Target, a Fur family ferric uptake regulator from Cyclobacteriaceae: MEKFKNILHVYGVRPNENRVLVLQLLTESKKAFSLCNLHQLFREKMDRTTVYRILILFTEKDILQKIPCTDGNLLFTLKTSNKEIINSPKFRCKCCQKVEVLPDLPVEYLNTLTGKNINPETIAIEGYCKDCHA

Starting binder, a nanobody: QVQLQESGGGLVQAGGSLRLSCAAAGRISDISLMGWFRQAPGKEREFVGTMHLAISIAYYADSVKGRFIISRDNAKNTVYLQMNSLKPEDTAVYYCAADDGNNPYSADYAYWGQGTQVTVSS

The site centres on a helical surface of the target, where hydrophobic L25, L41 and F42 lie among polar Q24, Q40 and E44. Target loops add K31, F33, C95, C96 and D131, and a strand adds K98. Numbering is sequential along each chain and follows no antibody scheme.

All structures and outcomes here are computed, and none has been checked by experiment. Each variant is compared with the parent sequence, the best design up to that point.

Does Y59F, in CDR2, weaken or strengthen the binder's association with the target?

Result: It greatly weakens the predicted association. Binder Y59 rests against target L41 and hydrogen bonds to its backbone. Phenylalanine keeps the ring but lacks the hydroxyl, and the variant has no reliably modelled placement. That hydrogen bond probably helps anchor the binder.

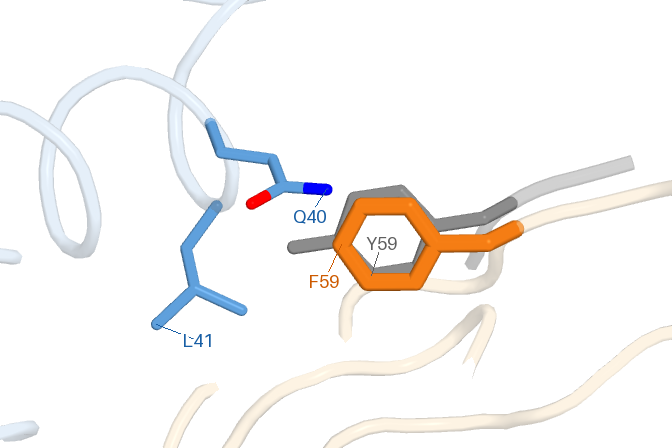
Y59F beside target Q40 and L41, with the old side chain gray, the new one orange and target residues blue. In every panel, a dashed line is a polar contact in that particular model; a bond that most other predictions lack is treated as absent in the text.

How do R27K and D30E, together in CDR1, affect affinity?

Result: They have no discernible effect on predicted affinity. In the parent sequence, R27 forms a salt bridge with target D131, and D30 with target K98. Both bridges disappear although the charges are conserved, and binder E30 remains near the like charge of target D131. These pairs seem to contribute little, as is common for salt bridges exposed to water.

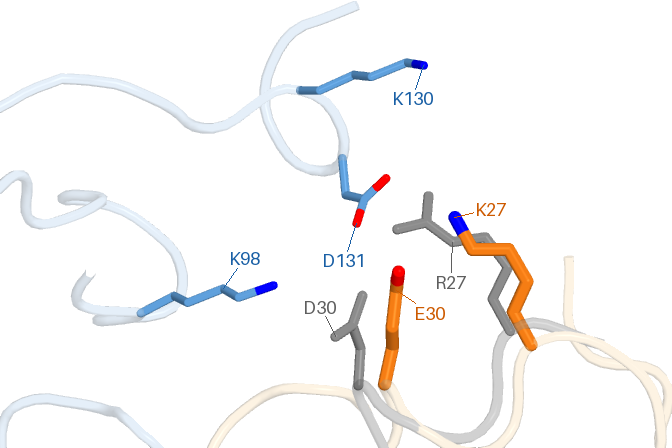
R27K and D30E with target K98, K130 and D131.

If we swap in Y59I, does the binder hold onto the target any differently?

Result: Yes, it is predicted to lose much of its hold. Isoleucine offers neither the ring nor the hydroxyl with which this CDR2 tyrosine meets target L41, and no convincing bound arrangement emerges. Hydrophobicity alone appears insufficient here.

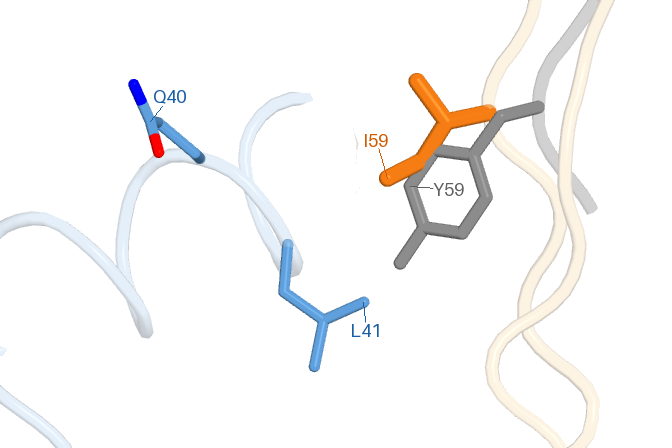
Y59I beside target Q40 and L41.

What happens to affinity when D30P is introduced into CDR1?

Result: Predicted affinity holds steady. Proline gives up the salt bridge with target K98, but removes a negative charge near target D131 and gains a backbone hydrogen bond to target K31. Binder N103 also settles against target Q40. The gains and the loss may cancel, or each may be small.

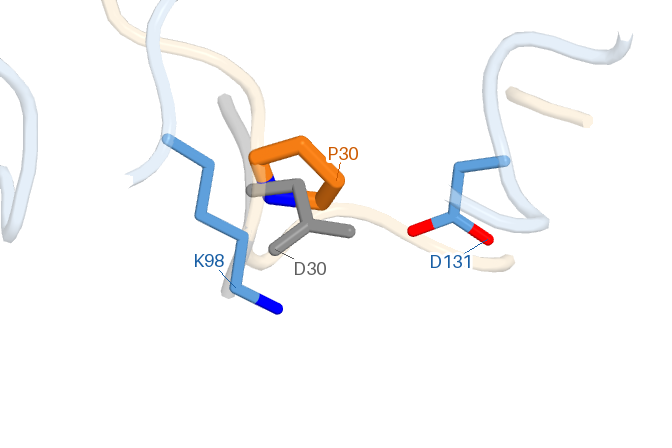
D30P with target K98 and D131.

Does R27D, in CDR1, weaken the interaction?

Result: No, the modelled interaction is essentially unaffected. The salt bridge with target D131 goes, and the aspartate finds no lasting partner. Tolerance of even a charge reversal suggests that binder position 27 carries little of the interface.

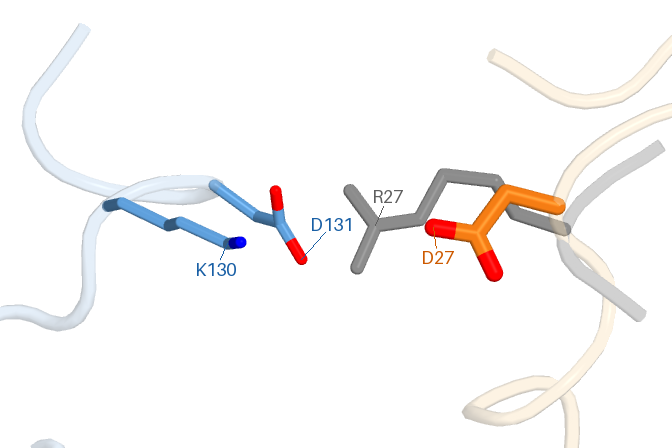
R27D with target K130 and D131.

Do A54Y and I55S, both in CDR2, weaken or strengthen the association?

Result: They sharply weaken the predicted association. In the parent sequence, the backbone of A54 hydrogen bonds to target Q24, while I55 lies against target L25 and F42. The variant cannot be placed with confidence. Serine may leave that hydrophobic patch uncovered, or tyrosine may be too bulky, but the two effects cannot be separated.

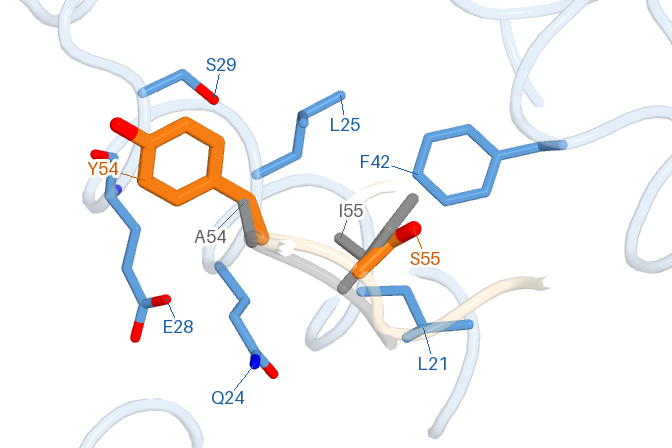
A54Y and I55S laid onto the parent's pose, with target L21, Q24, L25, E28, S29 and F42.

What effect do Y59K in CDR2 and N103W in CDR3 have on affinity?

Result: Computed affinity decreases steeply. The substitutions remove side chains that hydrogen bond to the target's L41 backbone and Q40, and no dependable binding geometry remains. Losing the tyrosine could suffice, given the other position 59 variants, so the tryptophan's effect is unknown.

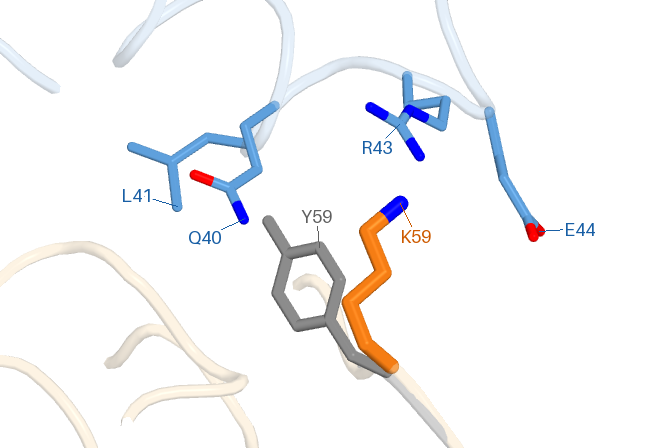
Y59K laid onto the parent's pose, with target Q40, L41, R43 and E44.

With D100Y in CDR3, does the binder hold on any differently?

Result: Yes, it is predicted to hold on better, and this variant replaces the starting design as the parent sequence. Position 100 keeps its backbone hydrogen bond to target K31, and the new ring lies against target C95, C96 and C132. Binder S32 and the backbone of binder D30 also gain hydrogen bonds to target K31. Cysteines offer a fairly nonpolar surface, which plausibly suits an aromatic ring better than a carboxylate.

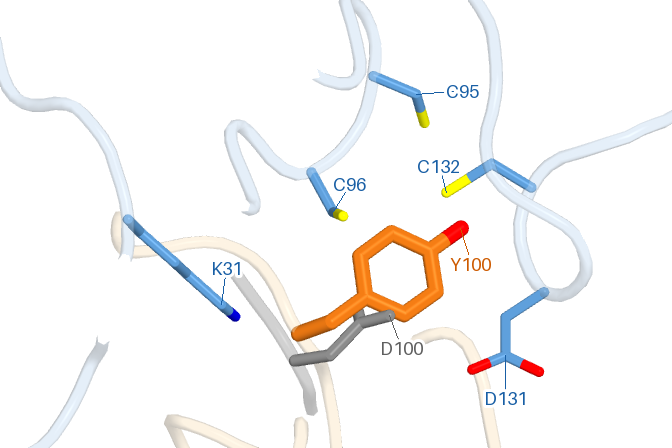
D100Y with target K31, C95, C96, D131 and C132.

What happens to affinity when N102D is introduced into CDR3?

Result: Predicted affinity rises, and N102D joins the parent sequence. Aspartate preserves the asparagine's contact with target F33 and adds both packing and a salt bridge with target K31, while binder D30 loses its backbone bond to that lysine. Since the two side chains are nearly the same shape, the new charge is the likely cause.

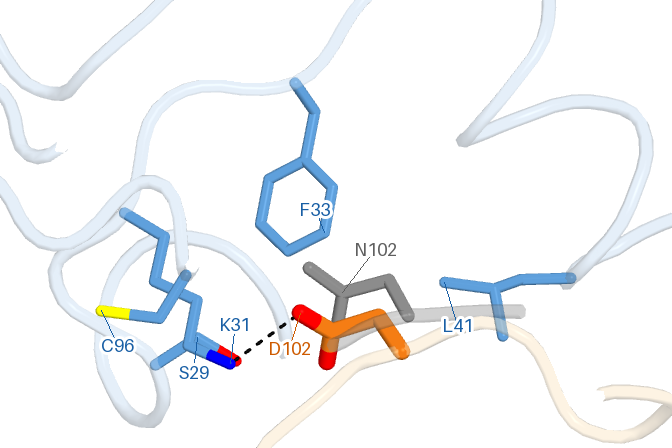
N102D with target S29, K31, F33, L41 and C96.

Do S32T in CDR1 and D102Q in CDR3 weaken the interaction?

Result: Yes, the modelled interaction is much weaker. Glutamine still meets target F33 but loses the packing and salt bridge with target K31. Threonine touches that lysine without making the serine's hydrogen bond. Depriving the lysine of two polar partners may explain the drop, though neither substitution is tested alone.

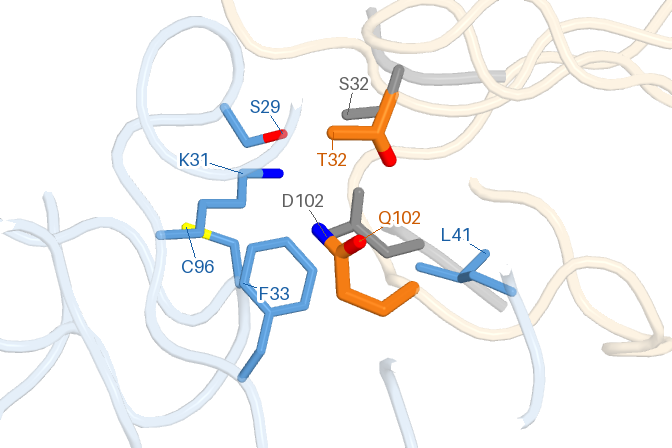
S32T and D102Q with target S29, K31, F33, L41 and C96.

Do A54I in CDR2 and N103E in CDR3 weaken or strengthen the association?

Result: They strengthen the predicted association, and both enter the parent sequence. Isoleucine retains the backbone hydrogen bond to target Q24 and adds packing against target Q24, L25, E28 and S29. Glutamate only grazes target Q40, to which the asparagine hydrogen bonds, and binder S32 loses its bond to target K31. The contacts point to better filling of the helical surface, but no variant isolates either substitution.

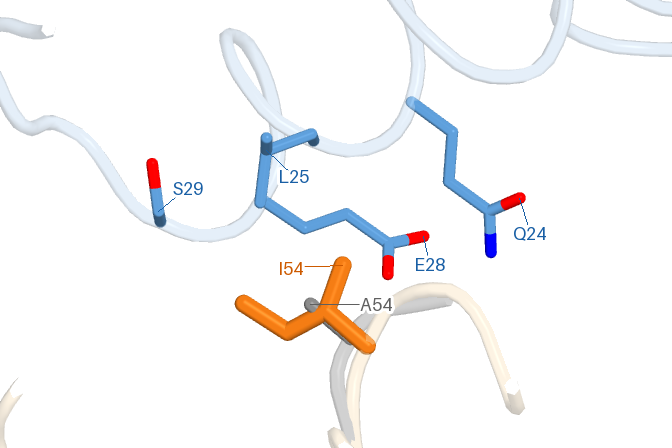
A54I with target Q24, L25, E28 and S29.

How do H52L in CDR2 and E103I in CDR3 affect affinity?

Result: Expected affinity decreases greatly. Leucine sits against target L41, where histidine merely brushes target L25 and L41, and isoleucine loses the glutamate's faint contact with target Q40. Binder I55 gains contact with target Q24, while binder Y100 parts from target C95. These modest shifts do not explain so large a loss.

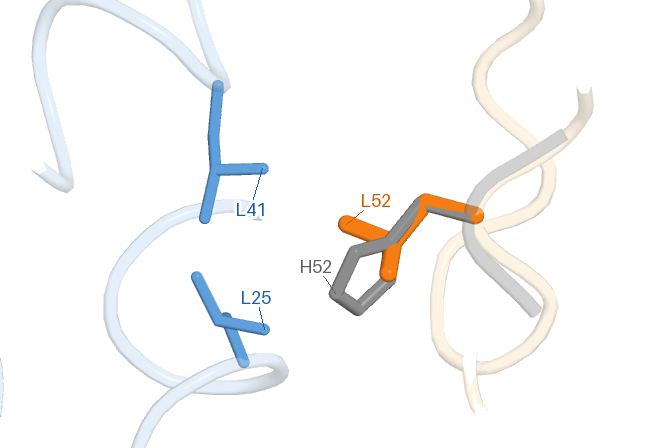
H52L with target L25 and L41.

If we swap G101S and A110R into CDR3, does the binder hold on any differently?

Result: Not really; the predicted hold is about the same. Serine loses the glycine's marginal contact with target K31, while binder S32 regains its hydrogen bond to that lysine. Neither alanine nor arginine at binder position 110 engages the target consistently here, so both positions appear peripheral.

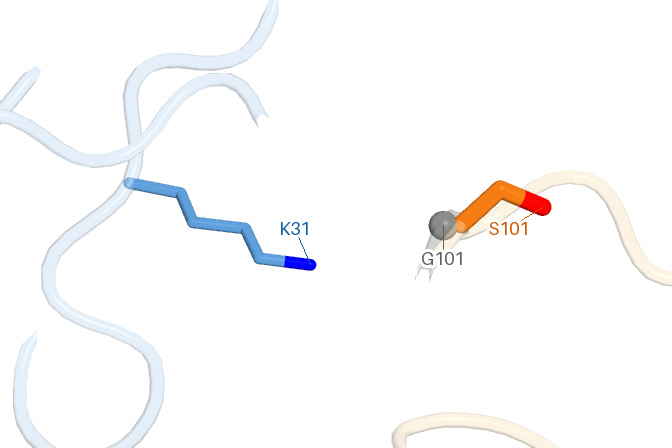
G101S with target K31.

What happens to affinity when A110R is introduced alone?

Result: Computed affinity holds steady. This time the CDR3 arginine reaches the backbone of target D131 and forms a hydrogen bond, while binder Y100 loses contact with target C95. An added hydrogen bond need not help, perhaps because fixing a long, flexible side chain has its own cost.

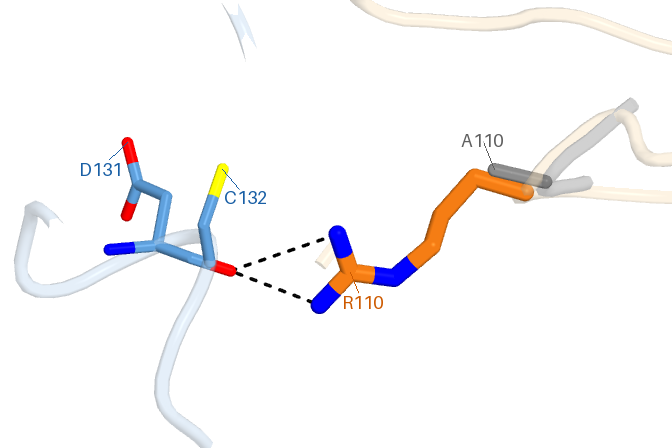
A110R with target D131 and C132.

Does I31L, in the binder's CDR1, weaken the interaction?

Result: No, the predicted interaction is essentially unchanged. Neither side chain makes lasting contact with the target. Binder S32 recovers its hydrogen bond to target K31, and binder Y100 slips off target C95 and C96. These shifts may offset each other, or the cysteine contacts may be only part of the tyrosine's benefit.

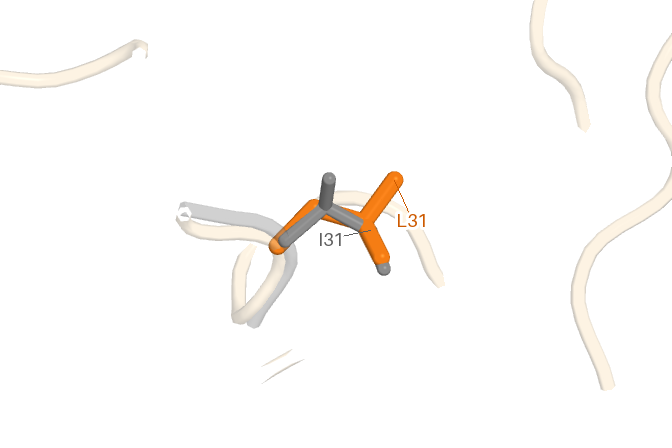
I31L, with no target residue near enough to be drawn.

The best design overall carries A54I, D100Y, N102D and N103E, and is predicted to bind far better than the start: QVQLQESGGGLVQAGGSLRLSCAAAGRISDISLMGWFRQAPGKEREFVGTMHLIISIAYYADSVKGRFIISRDNAKNTVYLQMNSLKPEDTAVYYCAADYGDEPYSADYAYWGQGTQVTVSS

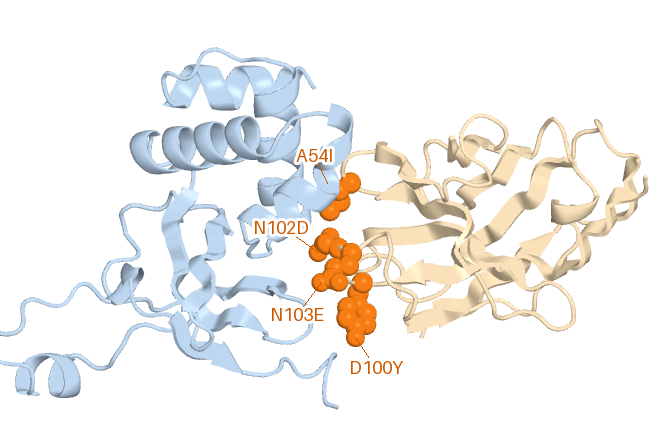
The whole final complex, with the target pale blue, the binder pale orange and side chains that differ from the start as orange spheres.

What does this target want from a binder?

The predictions favor a largely hydrophobic CDR2 over the target's helices, with binder I54, I55 and I57 covering the surface around target L25 and F42. At binder position 59 they favor tyrosine, whose hydroxyl reaches the backbone of target L41. In CDR3 they favor tyrosine at 100, beside the target's cysteines, and aspartate at 102, paired with target K31. Binder P104 on target L41 and the salt bridge from binder K65 to target E44 persist but are untested.

The predictions argue against replacing binder Y59, even with phenylalanine, and against the pairs A54Y with I55S, S32T with D102Q, and H52L with E103I. The substitutions tried at binder positions 27, 30, 31, 101 and 110 make little predicted difference, even when they break a salt bridge.